# Fitting a nanobody to a PadR family regulator

How can a binder grip a surface made of exposed rings, small glycines and the occasional charge? Rings offer broad faces to pack against, and glycines leave the backbone accessible, but any polar group that becomes buried needs a partner to replace water. This is the problem posed by our site on a PadR family transcriptional regulator from Knoellia sinensis.

The target sequence: MREDRQSQWLKGVLDLAVLAALSREESAYGYTLMASLGEFGFEGIKGGTIYPLLGRLEDEGLVKSEWVTGDAGPPRKYFWLTAAGRAELDAGRDGWRTFSQSMTTALEG

The starting nanobody: EVQLVESGGGLVQAGGSLRLSCVASGIDIEKSEMAWYRQPPGNERDWVATIYGERIWYADSVKGRFTVSRDNAKNTLYLQMNSLEPEDTATYYCWDLYNEIWGQGTLVTVSS

Numbering runs sequentially along each chain, without an antibody scheme. All structures and effects on binding here are a model's informed guesses, and none has been measured.

At the start, the binder's Glu33 in CDR1 and Tyr52, Arg55 and Trp57 in CDR2 gather around the target's Trp67, on a strand. The binder's Trp47, Thr50 and Trp57 meet a target loop containing Gly73, Pro74 and Pro75. In CDR3, Leu97 and Tyr98 face the helical stretch around the target's Tyr51. Each candidate is made from the best design so far and compared with it.

## 1. Y98W

Introducing Y98W is predicted to raise binding to the target. In CDR3, Tyr98 forms backbone hydrogen bonds with the target's Gly47 and Gly48 and lies against both, as well as Tyr51 and Pro52. Tryptophan keeps the bonds and the packing, apart from that on Gly48. It finds no new partner, so the gain may come from the broader indole covering this patch better. Trp98 is carried forward.

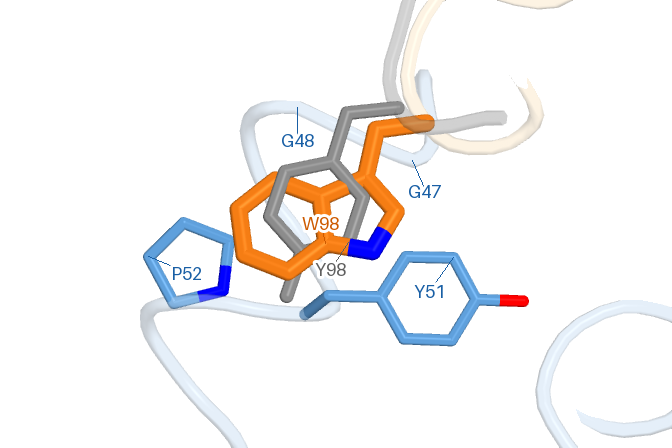
Y98W beside the target's Gly47, Gly48, Tyr51 and Pro52, with the old side chain in gray, the new one in orange and target residues in blue. Each close-up shows one of several predicted models, with close polar atoms joined by dashes; the text counts only contacts that most of the models share.

## 2. E33M

With E33M, predicted binding suffers. Glutamate and methionine at this CDR1 position both rest on the target's Trp67, so removing the charge brings no new contact. The contacts do not explain the decline, and Glu33 stays.

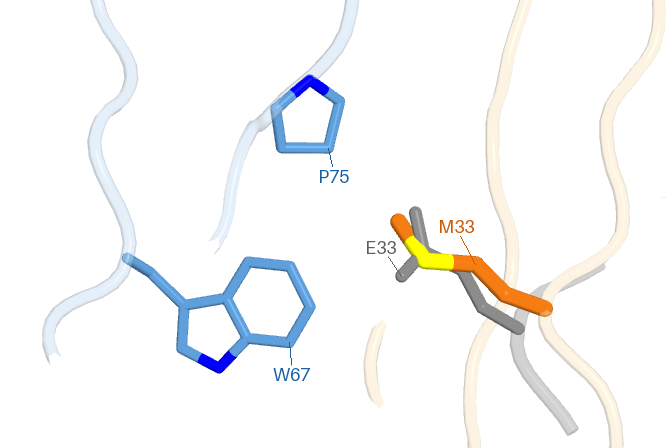
E33M with the target's Trp67 and Pro75.

## 3. R55K

If the binder undergoes R55K, its complex is expected to form about as readily. Lysine packs against the target's Trp67 as arginine does. Both are long and positively charged, which suggests that this CDR2 contact does not depend on the guanidinium group. Arg55 is retained.

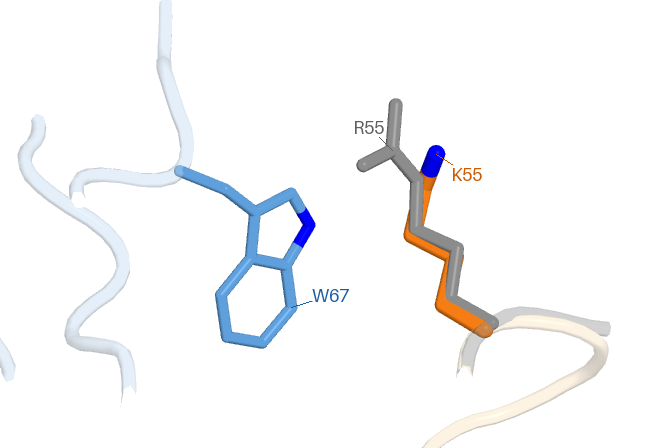
R55K next to the target's Trp67.

## 4. E33N, R55I and W98L

With E33N, R55I and W98L, the binder is expected to bind far less tightly, and the model cannot place it reliably. The mutations shorten two side chains that lie on the target's Trp67 and remove the ring facing its Tyr51 and Pro52. Weakening both patches at once is a plausible cause, but no single mutation can be blamed. None is kept.

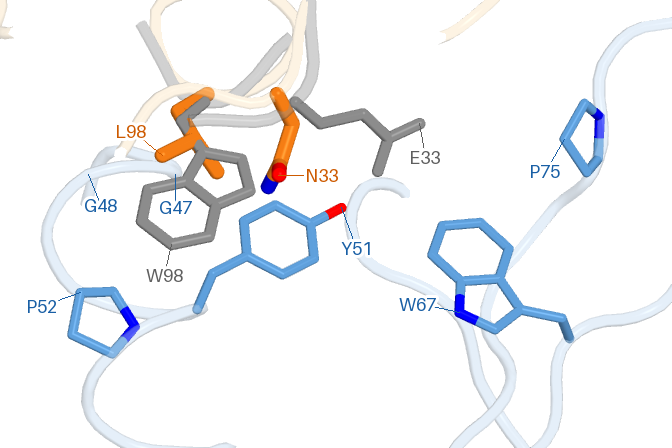
W98L and E33N with the target's Gly47, Gly48, Tyr51, Pro52, Trp67 and Pro75.

## 5. M34L, Y52D and W57F

Introducing M34L, Y52D and W57F is predicted to strengthen binding, and the nanobody shifts on the target. In CDR2, Tyr52 only packs on the target's Trp67. Asp52 keeps that contact, packs against and hydrogen bonds to the target's Tyr51, and forms a salt bridge with its Lys77. Phe57 retains the target's Trp67 and Pro75 and adds Thr69. The binder's residue 34 has no lasting contact in either form.

The shift also reaches CDR3. Leu97 leaves the target's Tyr51, while Trp98 trades its backbone hydrogen bonds for packing on the target's Gly30, Met34 and Leu54. A well-partnered carboxylate and a better-seated indole could both help, though this candidate cannot divide the credit. All three mutations go forward.

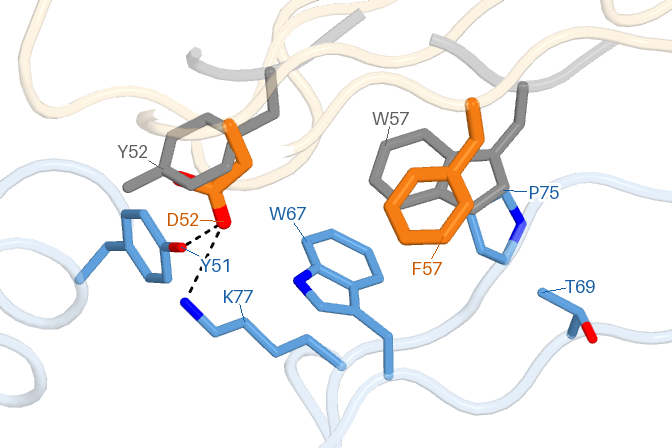
W57F and Y52D with the target's Tyr51, Trp67, Thr69, Pro75 and Lys77.

## 6. T50I, F57Y and W98R

When T50I, F57Y and W98R are combined, predicted binding weakens and the pose moves. Trp98 sits in a largely nonpolar pocket that includes the target's Met34, Leu54 and Phe79, whereas Arg98 reaches only Tyr51 and Pro52. In CDR2, Ile50 adds the target's Trp67, but Tyr57 loses Thr69 and Pro75.

Elsewhere, the binder's Glu33 gains a salt bridge to Lys77, its Trp47 moves from Gly73 and Pro74 toward Thr69, and its Asp52 switches its hydrogen bond from Tyr51 to Trp67. These new contacts apparently fail to make up for the lost packing, and the set is dropped.

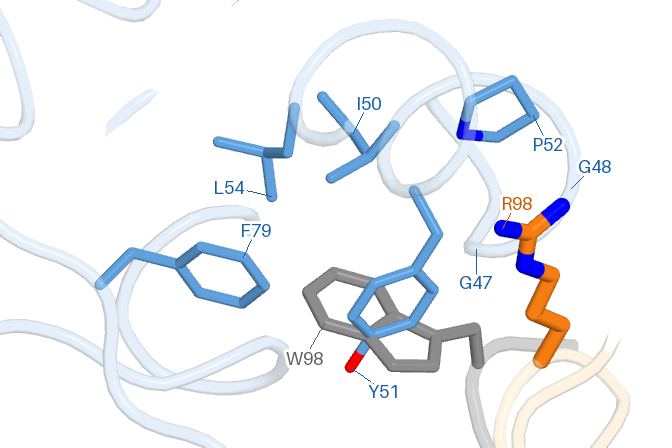
W98R with the target's Gly47, Gly48, Ile50, Tyr51, Pro52, Leu54 and Phe79.

## 7. S32T, R55S and N99S

If the binder undergoes S32T, R55S and N99S, the complex is expected to form less readily. Ser55 still touches the target's Trp67 and adds a hydrogen bond to it. However, Thr32 in CDR1 loses serine's glancing contact with the target's Tyr51, and Ser99 in CDR3 loses asparagine's hydrogen bond to the backbone of the target's Gly48. Serine may be too short to make that bond, although its effect is not isolated here. The mutations are discarded.

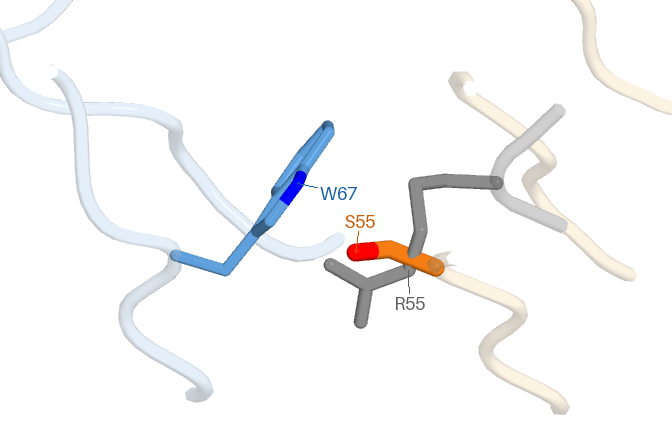
R55S beside the target's Trp67.

## 8. E33M

With E33M in the current background, the binder is expected to bind about as tightly. Glu33 now lies against the target's Tyr51 and Trp67. Methionine keeps both and reaches Lys77, while the binder's Trp98 picks up the target's Ile50. The shifted pose may offer methionine more to pack against than it has in candidate 2. With no clear gain, Glu33 remains.

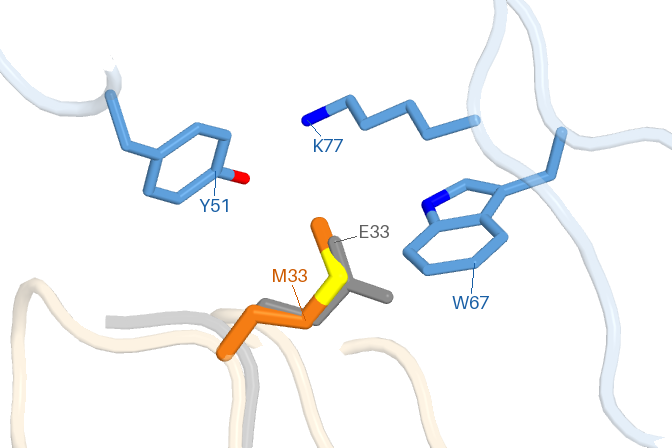
E33M with the target's Tyr51, Trp67 and Lys77.

## 9. N99I

Introducing N99I is predicted to lower binding. Isoleucine packs against the target's Gly48 but cannot replace the hydrogen bond that asparagine makes to its backbone. This single mutation suggests that the polar link is worth more than nonpolar contact here, and Asn99 stays.

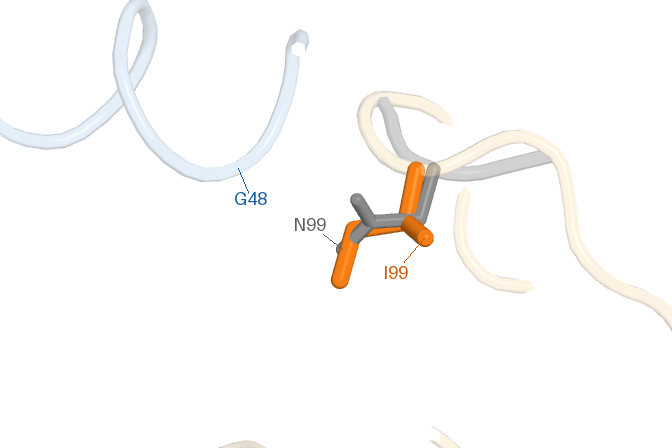
N99I beside the target's Gly48.

## 10. E33D, R55I and N99T

As for E33D, R55I and N99T together, predicted binding suffers badly. The shorter Asp33 keeps the target's Trp67 but loses Tyr51, Ile55 loses Trp67, and Thr99 merely grazes Gly48. The binder's Asp52 also stops packing on Tyr51, although it and Thr50 make new contacts with Trp67. Several shortened side chains probably add up to a looser fit, and none is adopted.

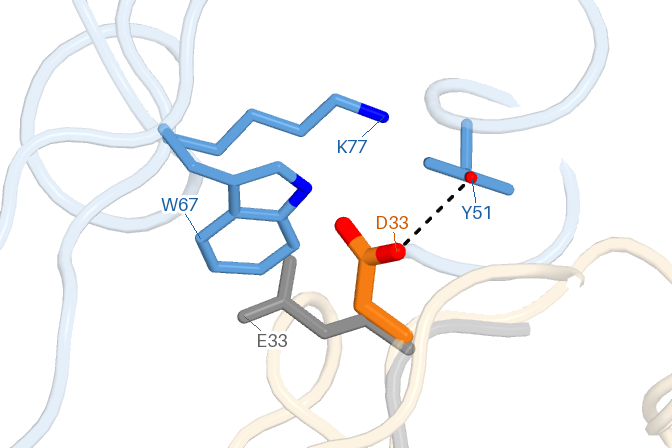
E33D with the target's Tyr51, Trp67 and Lys77.

## 11. F57M

If the binder undergoes F57M, the complex is expected to form much less readily. Methionine still touches the target's Trp67 and Pro75 but loses Thr69. The binder's Trp47 lets go of Gly73, its Thr50 moves from Pro75 to Trp67, and its Asp52 gains a hydrogen bond to Trp67. A flat, rigid ring seems to seat this part of CDR2 between strand and loop better than a flexible chain does. Phe57 stays.

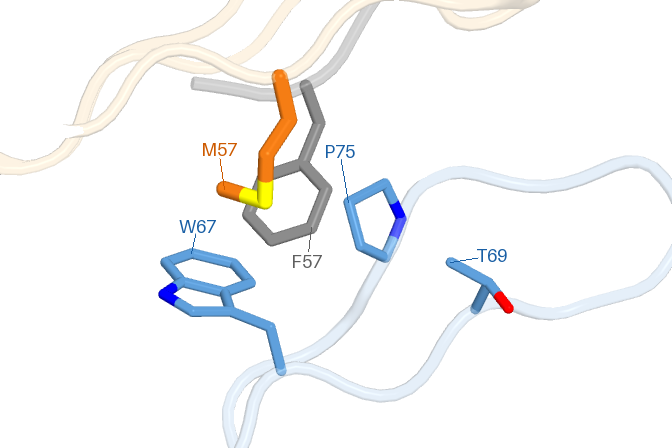
F57M with the target's Trp67, Thr69 and Pro75.

## 12. G53K

With G53K, the binder is expected to bind less tightly. Neither residue at this CDR2 position makes sustained contact with the target. Next door, however, Asp52 loses its hydrogen bond and packing with the target's Tyr51. It bonds to Trp67 instead, as Thr50 gains contact with Trp67 and Glu33 pairs with Lys77. Replacing a flexible glycine may disturb the loop in this background, and the mutation is set aside.

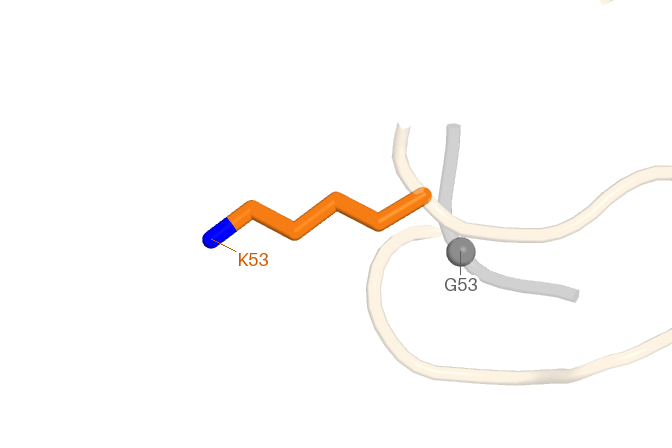
G53K, with no target residue near enough to be drawn.

## 13. E33M, G53K and L97V

Introducing E33M, G53K and L97V is predicted to raise binding. Met33 again adds the target's Lys77 to its contacts with Tyr51 and Trp67, and the binder's Trp98 again gains Ile50. Positions 53 and 97 have no steady target contact before or after, and this time Asp52 keeps its hold on Tyr51.

On the same parent, E33M alone is neutral and G53K alone is unfavorable. The gain may therefore come from L97V in CDR3 or from the combination, and the contacts do not settle which. All three are carried forward.

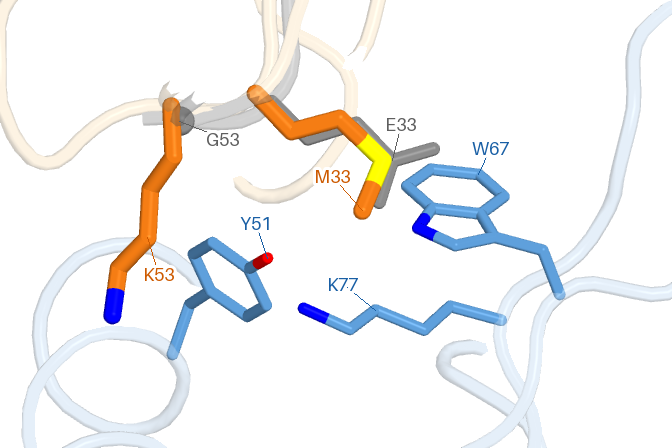
E33M and G53K with the target's Tyr51, Trp67 and Lys77.

## 14. D52L, F57V and W98F

When D52L, F57V and W98F are made together, predicted binding falls sharply and no dependable pose emerges. Leucine cannot form the salt bridge to the target's Lys77, valine removes the ring beside its Trp67 and Pro75, and phenylalanine offers less surface to the helical pocket. Any of these could contribute, and none is kept.

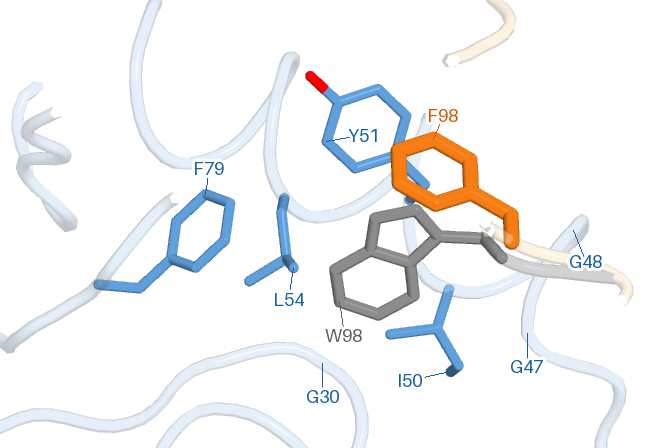
W98F laid onto the earlier design's pose, with the target's Gly30, Gly47, Gly48, Ile50, Tyr51, Leu54 and Phe79.

## 15. D52Y

If the binder undergoes D52Y, the complex is expected to form far less readily. The restored tyrosine packs on the target's Trp67 and Lys77 but loses the salt bridge and all contact with Tyr51. The binder's Met33 loses Tyr51 and Lys77, and its Trp98 exchanges the target's Gly30 for Pro52. This reversal isolates position 52 and suggests that a small carboxylate both satisfies the nearby polar groups and leaves room for its neighbors. Asp52 stays.

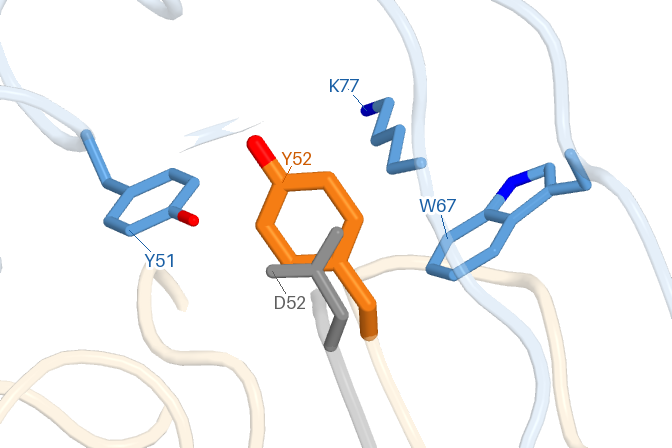
D52Y with the target's Tyr51, Trp67 and Lys77.

## 16. T50V, D52H and W98F

With T50V, D52H and W98F, the binder is expected to bind much less tightly, and its placement is uncertain. Valine removes a hydroxyl from the residue touching the target's Pro75, histidine removes the negative charge facing Lys77, and phenylalanine shrinks the ring in the pocket. The loss of Asp52 may be enough to explain this, so we learn little about the other two mutations. The set is dropped.

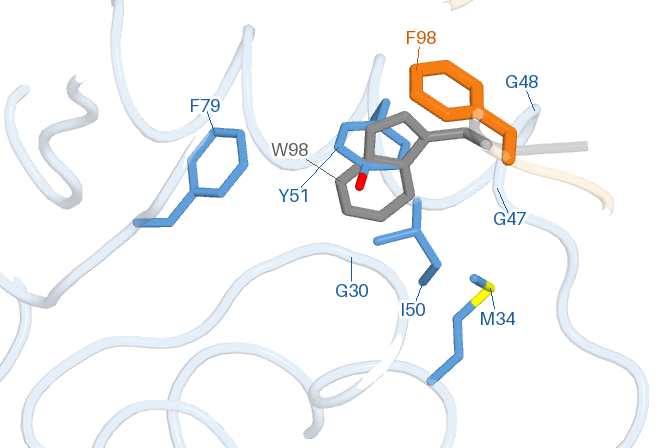
W98F with the target's Gly30, Met34, Gly47, Gly48, Ile50, Tyr51 and Phe79.

## 17. T50I, F57K and W98R

Introducing T50I, F57K and W98R is predicted to lower binding greatly, leaving no trustworthy pose. Besides enlarging residue 50, the mutations replace two aromatic side chains with flexible cations. These probably suit the nonpolar surfaces around the target's Pro75 and Leu54 poorly, though their effects cannot be separated. None goes forward.

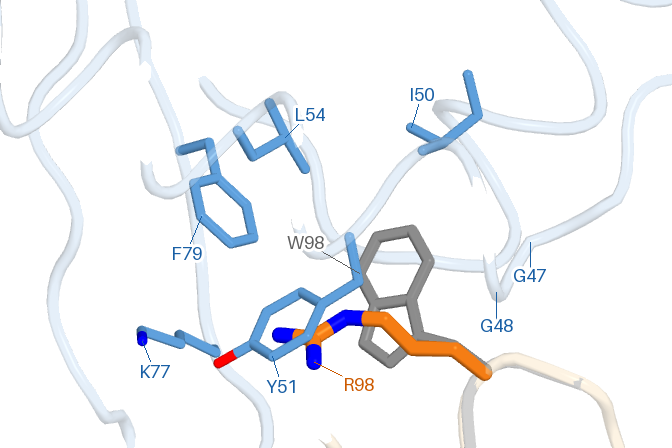
W98R laid onto the earlier design's pose, with the target's Gly47, Gly48, Ile50, Tyr51, Leu54, Lys77 and Phe79.

## 18. M33K

With M33K, predicted binding suffers severely, and the model settles on no convincing arrangement. Met33 lies against the target's Tyr51, Trp67 and Lys77. A lysine here would bring a positive charge close to Lys77, so repulsion is a likely explanation. Met33 is retained.

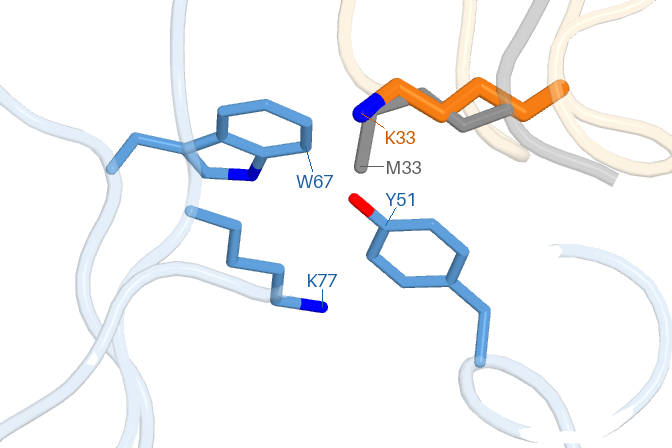
M33K with the target's Tyr51, Trp67 and Lys77.

## What this target wants

The best design overall is candidate 13, which carries E33M, M34L, Y52D, G53K, W57F, L97V and Y98W. It is predicted to bind far better than the starting nanobody, although its modelled interface is only moderately confident.

The final sequence: EVQLVESGGGLVQAGGSLRLSCVASGIDIEKSMLAWYRQPPGNERDWVATIDKERIFYADSVKGRFTVSRDNAKNTLYLQMNSLEPEDTATYYCWDVWNEIWGQGTLVTVSS

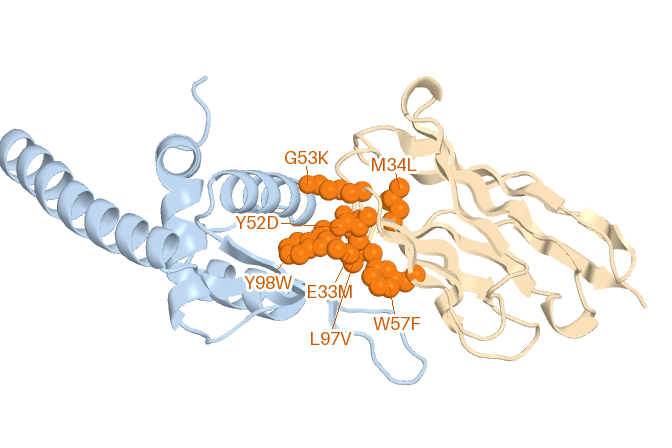
The final complex, with the target in pale blue, the binder in pale orange and side chains that differ from the start as orange spheres.

The predictions favor two aromatic anchors with a small acid between them. The binder's Trp98 fills the pocket formed by the target's Gly30, Met34, Gly47, Ile50, Tyr51, Leu54 and Phe79. Its Phe57 spans the target's Trp67, Thr69 and Pro75, with framework Trp47 and Thr50 in support along the loop. Its Asp52 links the target's Tyr51 and Lys77.

Around this core, the predictions favor Asn99 for its hydrogen bond to the target's Gly48 backbone. Binder position 33 takes a long side chain without positive charge, with methionine and glutamate comparable in the shifted pose. Position 55 accepts arginine or lysine in the earlier pose, where that swap is tested.

The predictions argue against lysine at binder position 33, losing the acid at 52, a flexible chain at 57 and a nonpolar residue at 99. Smaller or charged replacements for Trp98 also fare poorly, though they appear only alongside other mutations.